The target is an ACB domain-containing protein from Flavobacteriaceae, possibly a single domain of it: MTDLDKRFNKAFEIASAMTDVLPPDIMLRFYAFYTIGKSETNIHIPSGESPVRNGFKLNALFQYNHLSTDEAKEKYIEIVEKYTNQKID

The starting binder is a nanobody, numbered sequentially rather than by an antibody scheme: QVQLVESGGGLVQAGGSLRLSCTASGYPLELSIMAWYRQAPGKERELVAAINSSGRTLYADSVKGRFTISRDNTKNTVSLQMDSLKPEDTAVYYCNAFRSTFRLGRFDDFWGQGTQVTVSS

Computed backbone of the complex, before any changes:
């Protein structure tokens, strides 16, 4: 497990414990960076029942699916640090 | 009036192929994310495949490698090529056009009426 992977996993733990309500566009960035960063060979498509919510999730994935897996991990760490005021080492 | 009309459904043996087509009238698809959903009896509707305006694609894990989504903006059409069909692919397939505008969270979300695909074992 790389140092980047350890930091990415830590960021997910911190984000999962968040109780703050964030604006929908910020939440979609959290979603997109995590989904792309977690991917090994294939980006996981939204699986929820809400068609409109899936539409917004797809839009976010397509906006960022030019990122490599590692780039997405780095951006996920950055956005978690920003919105939790924590440093993830 | 916006209409999405699916065609190409039917009965096919397992291992066979079908090509679904969806044509829009009253709405240009070129700026939309196009998607195919399916709903089997007694199950929730699930997203199968999506394609954005630049032609990038995403697939559900269950169909990756077997299904191919494509678009033809000159014909205002999106298609789903379904190969190596399995009985579990049996469902009603729906075409969806989605476009988000960044003003006030506005969006377009249009649906076809569906086309039945039945895969016999």
């Amino acid at each position: 497990m790389t140092d980047l992977d350890k930091r990415f996993n830590k960021a997910f733990e911190i984000a999962s414990a968040m109780t703050d309500v964030l604006p929908p566009d910020i939440m979609l960035r959290f979603y997109a960076f995590y989904t792309i960063g977690k991917s090994e060979t294939n980006i996981h498509i939204p699986s929820g029942e809400s068609p409109v919510r899936n539409g917004f999730k797809l839009n976010a994935l397509f906006q960022y699916n030019h990122l490599s897996t590692d780039e997405a991990k780095e951006k996920y760490i950055e956005i978690v640090e920003k919105y939790t005021n924590q440093k993830i080492d | 009036q916006v209409q999405l009309v699916e065609s190409g459904g039917g009965l096919v043996q397992a291992g066979g192929s079908l090509r679904l087509s969806c044509t829009a009238s009253g709405y240009p698809l070129e700026l939309s994310i196009m998607a195919w959903y399916r709903q089997a009896p007694g199950k929730e509707r699930e997203l199968v495949a999506a394609i954005n305006s630049s032609g990038r694609t995403l697939y559900a894990d269950s169909v990756k490698g077997r299904f191919t989504i494509s678009r033809d903006n000159t014909k205002n059409t999106v298609s789903l090529q379904m190969d190596s069909l399995k009985p579990e692919d049996t469902a009603v397939y729906y075409c969806n056009a989605f476009r988000s505008t960044f003003r006030l969270g506005r969006f377009d979300d249009f649906w076809g009426q569906g086309t039945q695909v039945t895969v016999s074992s």

The site combines a largely hydrophobic helical stretch of the target, including Val52, Gly55, Phe56, Leu58 and Phe62, with a loop carrying Asn42, Ile43 and Ile45. The binder's CDR loops mainly cover the helix, while its framework meets the target loop. All structures and outcomes here are computed, and none has been measured. Each mutant is compared with the template, the best design so far.

Problem: What happens on changing the binder's phenylalanine 98 to leucine, in CDR3?

Solution: The modelled interface deteriorates sharply. The ring lies against target Gly55 and Phe56, whereas the mutant has no reliable pose. Glycine leaves backbone exposed, which a flat ring may cover better than a branched chain.

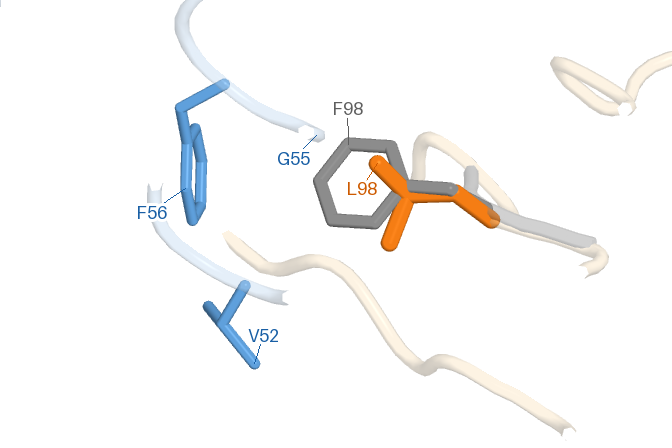
Phenylalanine 98 to leucine, overlaid on the template's pose near target Gly55 and Phe56, with the old side chain gray, the new orange and target residues blue. Here and below, any dashes link polar atoms that lie close in one sampled model; the text goes by what most predictions agree on, which may be fewer bonds.

Problem: What if phenylalanine 98 to leucine comes with isoleucine 33 to glutamine and aspartate 109 to serine?

Solution: This mutant is predicted to bind far worse. Binder Ile33, in CDR1, rests on target Leu58, Asn59 and Phe62, while binder Asp109 only grazes target Val52. No dependable pose emerges, but the leucine edit does that alone, so the others cannot be judged.

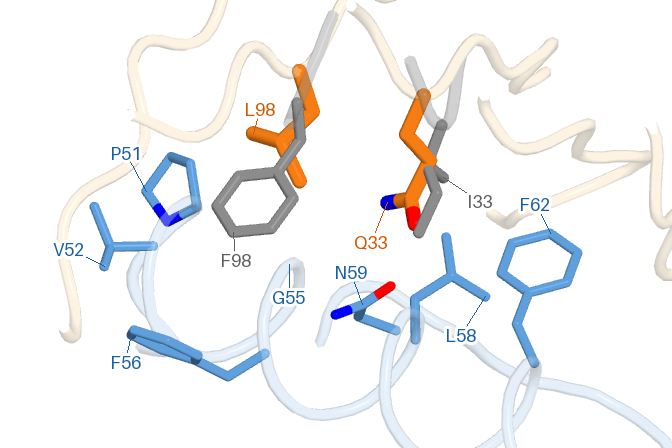
Isoleucine 33 to glutamine and phenylalanine 98 to leucine, near target Phe56, Leu58 and Phe62.

Problem: How does phenylalanine 107 to tyrosine, in CDR3, fare?

Solution: The calculation favors it, and it becomes the template. Both rings press against target Val52 and Phe56, so the contacts do not explain the gain. The hydroxyl may suit a partly exposed ring edge.

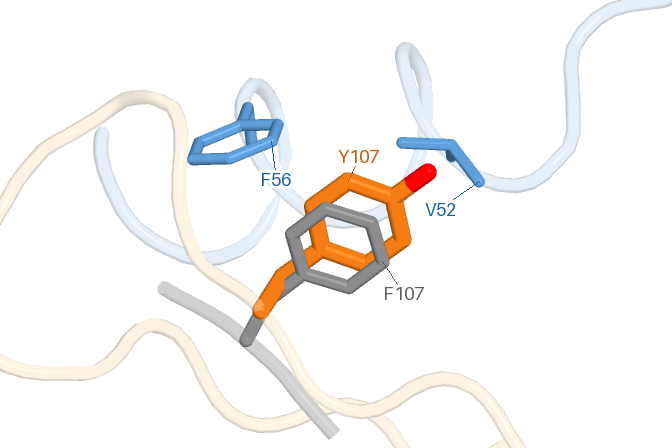
Phenylalanine 107 to tyrosine, beside target Val52 and Phe56.

Problem: What about tyrosine 59 to phenylalanine, in CDR2?

Solution: The prediction is essentially unchanged, so the template stays. Either ring merely brushes target Ile45, suggesting that this hydroxyl contributes little.

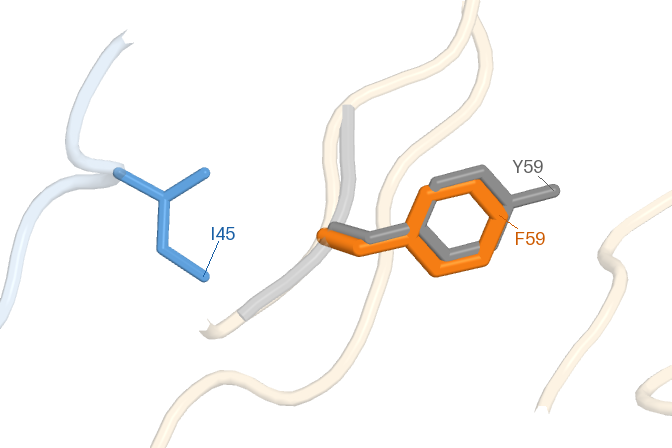
Tyrosine 59 to phenylalanine, beside target Ile45.

Problem: What follows from isoleucine 33 to phenylalanine?

Solution: Predicted binding is much worse. The ring keeps isoleucine's contacts with target Leu58, Asn59 and Phe62 and also reaches Gly55. Touching more need not mean fitting better, and the ring may crowd the helix.

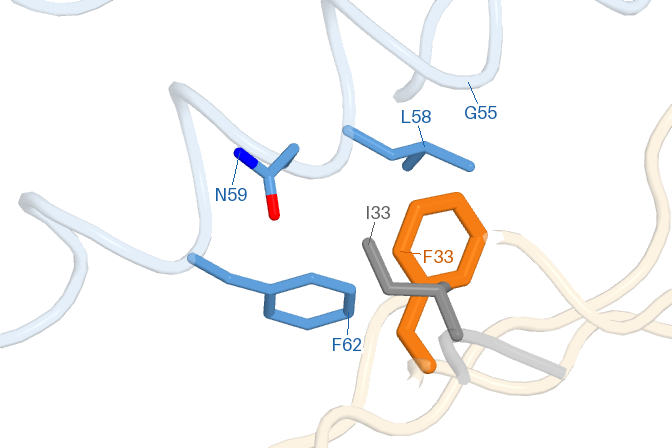
Isoleucine 33 to phenylalanine, against target Gly55, Leu58, Asn59 and Phe62.

Problem: How do isoleucine 33 to valine, leucine 58 to lysine and serine 100 to alanine fare together?

Solution: They are strongly disfavored by the calculation, which finds no convincing pose. In the template, binder Ser100 touches target Phe56, and binder Leu58, in CDR2, nestles among target Ile43, Leu61 and Phe62. A charge in that oily groove is a plausible cause, though no edit is isolated.

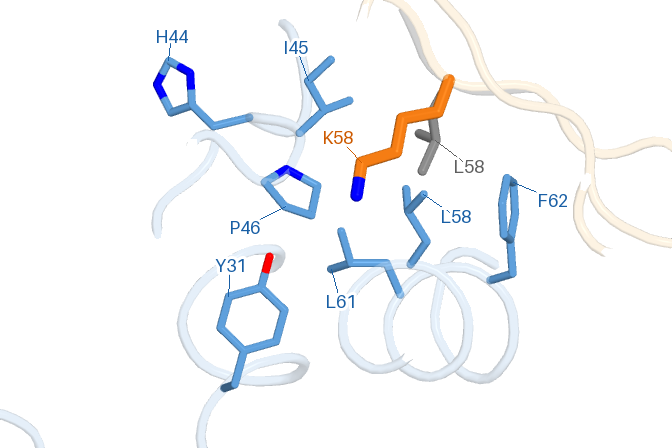
Leucine 58 to lysine, overlaid on the template's pose near target Ile45, Leu61 and Phe62.

Problem: What does leucine 58 to serine do alone?

Solution: The modelled interface deteriorates badly. Serine retains target Phe62 but loses Ile43 and Leu61, and binder Ala60 parts from target Ile45. A small polar side chain probably leaves the groove unfilled.

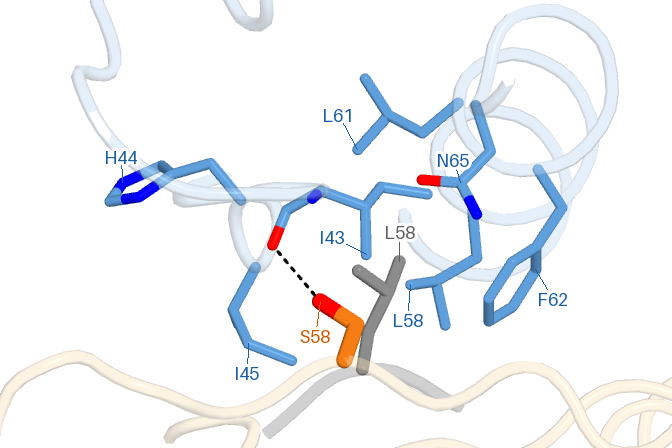
Leucine 58 to serine, near target Ile43, Leu61 and Phe62.

Problem: What comes of asparagine 52 to leucine, in CDR2?

Solution: The mutant is predicted to bind far worse. Asparagine leans on target Phe62, but with leucine the binder cannot be placed reliably. An aromatic neighbour might seem to invite leucine, yet asparagine's compact, polar amide may fit here better.

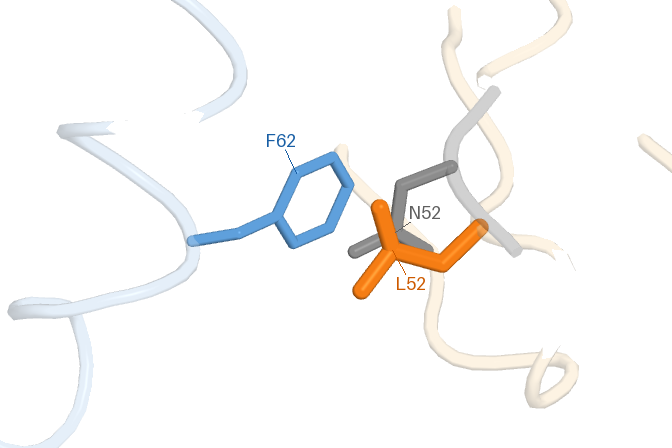
Asparagine 52 to leucine, beside target Phe62.

Problem: And arginine 56 to serine, in the same loop?

Solution: The modelled interface improves, making this the template. Arginine touches target Phe62 and His66 and hydrogen-bonds to Asn65; serine keeps only Phe62. Meanwhile, the backbone of binder Tyr59 gains a hydrogen bond to target Asn42. Shedding a long, flexible side chain may let CDR2 settle better.

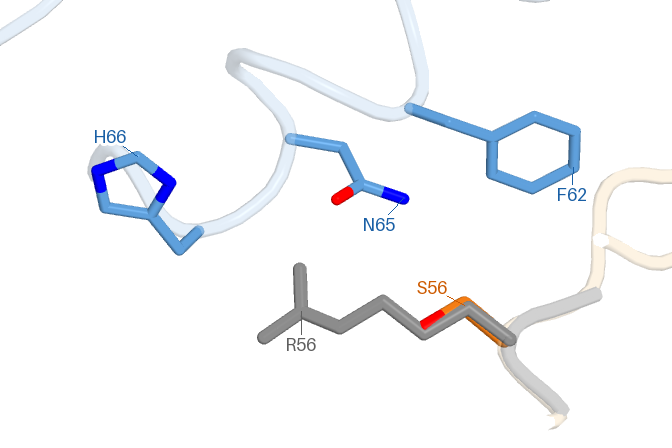
Arginine 56 to serine, near target Phe62, Asn65 and His66.

Problem: Where does leucine 58 to phenylalanine lead?

Solution: The calculation disfavors it heavily. The ring keeps target Ile43 and Phe62 but trades Leu61 for Thr41. The binder shifts, with its Tyr37 and Glu44 meeting target Ile45 in place of its Leu47. The groove seems a poor match for a rigid ring.

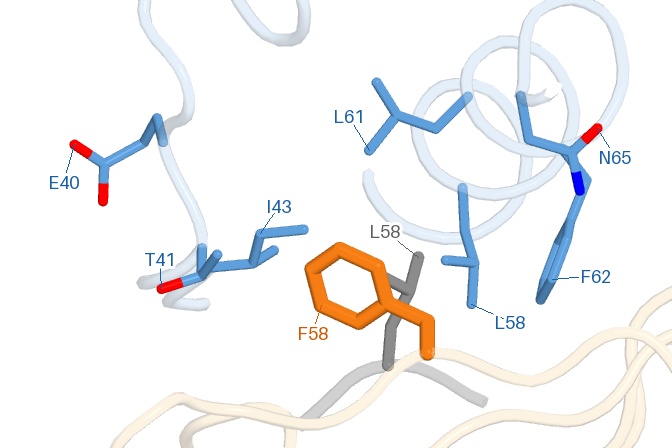
Leucine 58 to phenylalanine, near target Thr41, Ile43, Leu61 and Phe62.

Problem: What results from combining methionine 34 to leucine, phenylalanine 102 to isoleucine and tyrosine 107 to serine?

Solution: Predicted binding falls steeply. Binder position 34 has no lasting target contact either way. Binder Phe102 touches target Leu28 and Phe56, both of which isoleucine loses, while serine at 107 keeps Phe56 but loses Val52. The pose moves. Removing the CDR3 rings is the likely cost, although their shares cannot be separated.

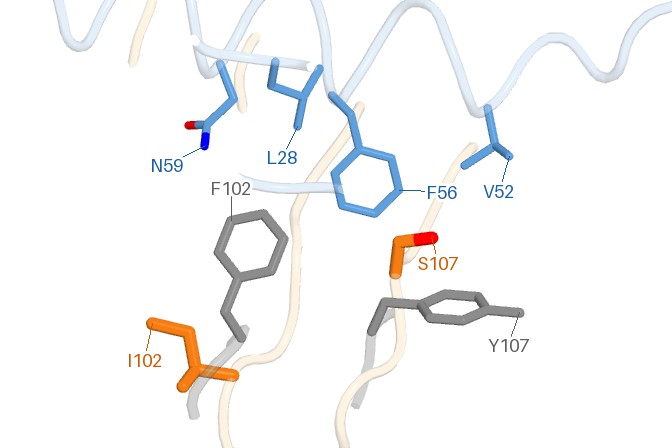
Tyrosine 107 to serine and phenylalanine 102 to isoleucine, near target Leu28, Val52 and Phe56.

Problem: How does leucine 58 to isoleucine compare?

Solution: It is predicted to bind worse, though less severely than the other replacements here. Isoleucine holds target Leu61 and Phe62 but misses Ile43, and the framework shifts along the target loop. Since these side chains are isomers, the position of the branch appears to matter.

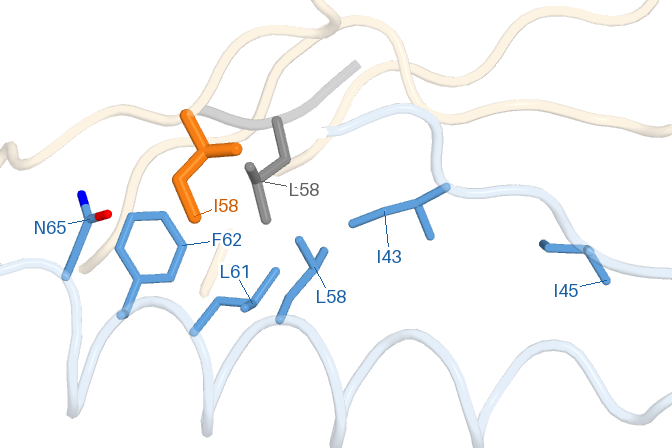
Leucine 58 to isoleucine, near target Ile43, Leu61 and Phe62.

Problem: What is the effect of phenylalanine 98 to aspartate?

Solution: The modelled interface deteriorates greatly. In this template the ring covers target Val52, Gly55 and Phe56; aspartate only skims Pro51, Val52 and Gly55, and the binder moves. A short, charged group probably cannot cover this nonpolar surface.

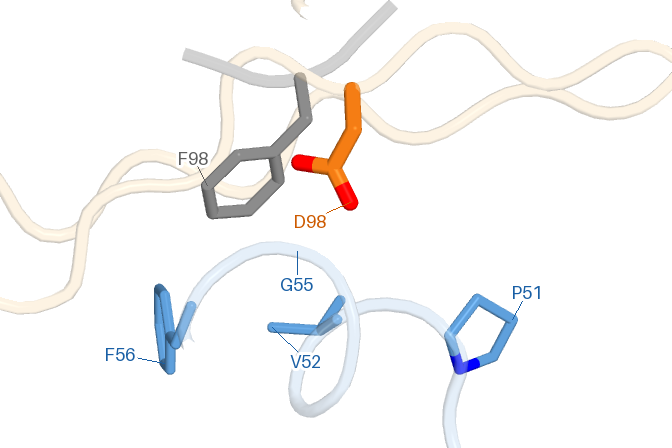
Phenylalanine 98 to aspartate, near target Pro51, Val52, Gly55 and Phe56.

Problem: And phenylalanine 98 to asparagine?

Solution: This too is strongly disfavored by the calculation. The amide makes only glancing contact with target Gly55 and Asn59, in a shifted pose. Nonpolar, charged and neutral polar replacements all fare poorly, which points to the lost ring as the common cause.

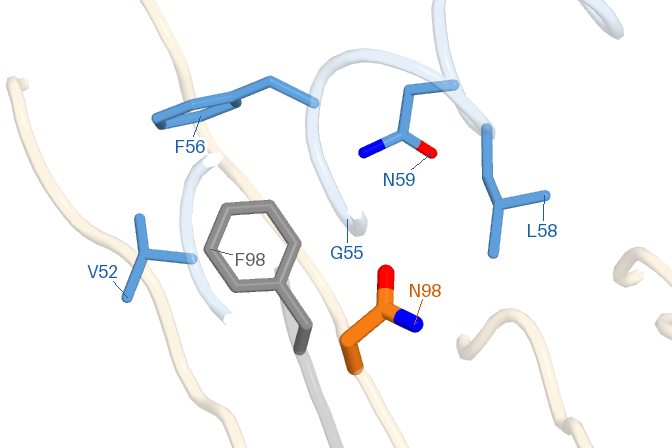
Phenylalanine 98 to asparagine, near target Gly55, Phe56 and Asn59.

Problem: What happens with alanine 50 to serine, isoleucine 51 to asparagine and tyrosine 107 to leucine?

Solution: Much weaker binding is predicted, without a trustworthy pose. In the template, binder Ala50 sits against target Leu58 and Phe62, and binder Ile51 scarcely reaches Phe62. Either added polarity in CDR2 or losing the ring on target Val52 and Phe56 could be responsible.

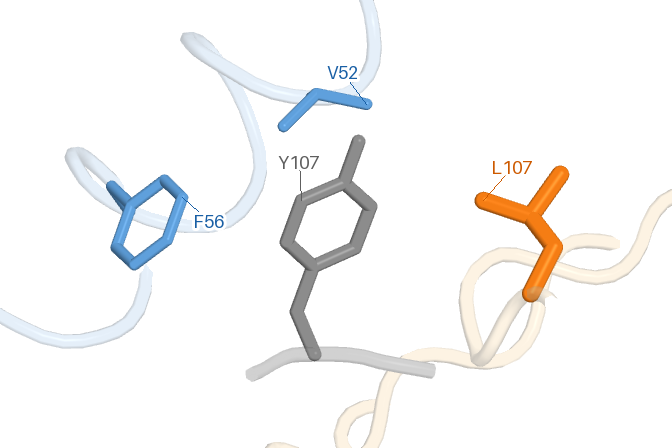
Tyrosine 107 to leucine, overlaid on the template's pose beside target Val52 and Phe56.

Problem: How does asparagine 52 to arginine turn out?

Solution: The modelled interface deteriorates markedly. Arginine still touches target Phe62, but binder Phe98 loses target Val52. That hardly explains so large a drop, though together with the leucine mutant it suggests little room for larger side chains.

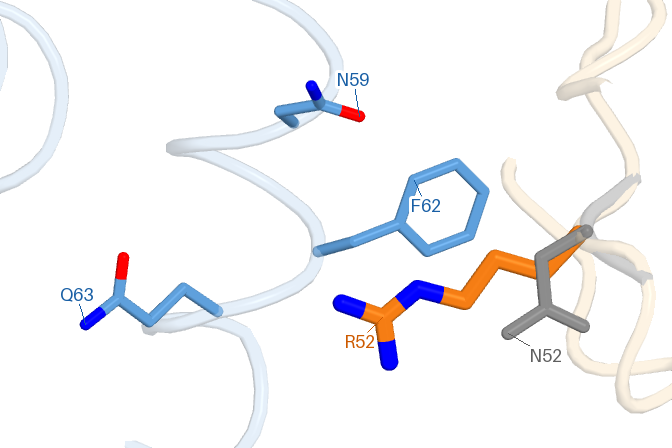
Asparagine 52 to arginine, with the template overlaid on the mutant's pose near target Asn59, Phe62 and Gln63.

Problem: What do methionine 34 to leucine, aspartate 108 to glutamate and aspartate 109 to isoleucine do together?

Solution: The mutant is predicted to bind better and becomes the template. Binder positions 34 and 108 make no sustained target contact before or after. At 109, in CDR3, aspartate touches target Val52, while isoleucine spans Pro51 and Val52. Replacing a charge on this nonpolar patch plausibly helps, but that edit is never tested alone.

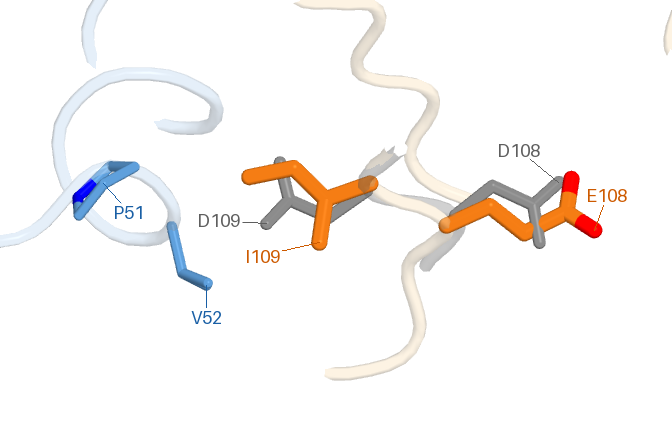
Aspartate 109 to isoleucine and aspartate 108 to glutamate, near target Pro51 and Val52.

The best design carries Leu34, Ser56, Tyr107, Glu108 and Ile109, and is predicted, with a confident interface, to bind far better than the start: QVQLVESGGGLVQAGGSLRLSCTASGYPLELSILAWYRQAPGKERELVAAINSSGSTLYADSVKGRFTISRDNTKNTVSLQMDSLKPEDTAVYYCNAFRSTFRLGRYEIFWGQGTQVTVSS

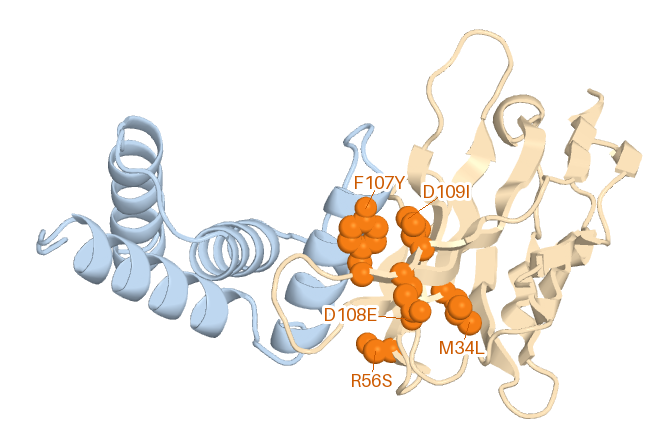
The final complex, with the target pale blue, the binder pale orange and side chains differing from the start as orange spheres.

The predictions favor closely fitted hydrophobic cover of this target's helix. Target Gly55 and Phe56 call for phenylalanine at binder position 98, and target Val52 and Phe56 for a ring at 107, preferably tyrosine. Isoleucine at binder position 109 appears to suit target Pro51 and Val52. Around target Phe62, the favored binder residues are isoleucine at 33, compact asparagine at 52, small serine at 56 and leucine at 58, which also reaches target Ile43 and Leu61.

Polar contacts line the edges of the final model: binder Ser56 hydrogen-bonds to target Asn65, binder Tyr37 to target Asn54, and binder Tyr59, Asp61 and Lys64 to target Asn42. The calculations argue against removing the binder's CDR3 rings, enlarging its positions 33 or 52, or putting a polar, aromatic or differently branched side chain at its position 58.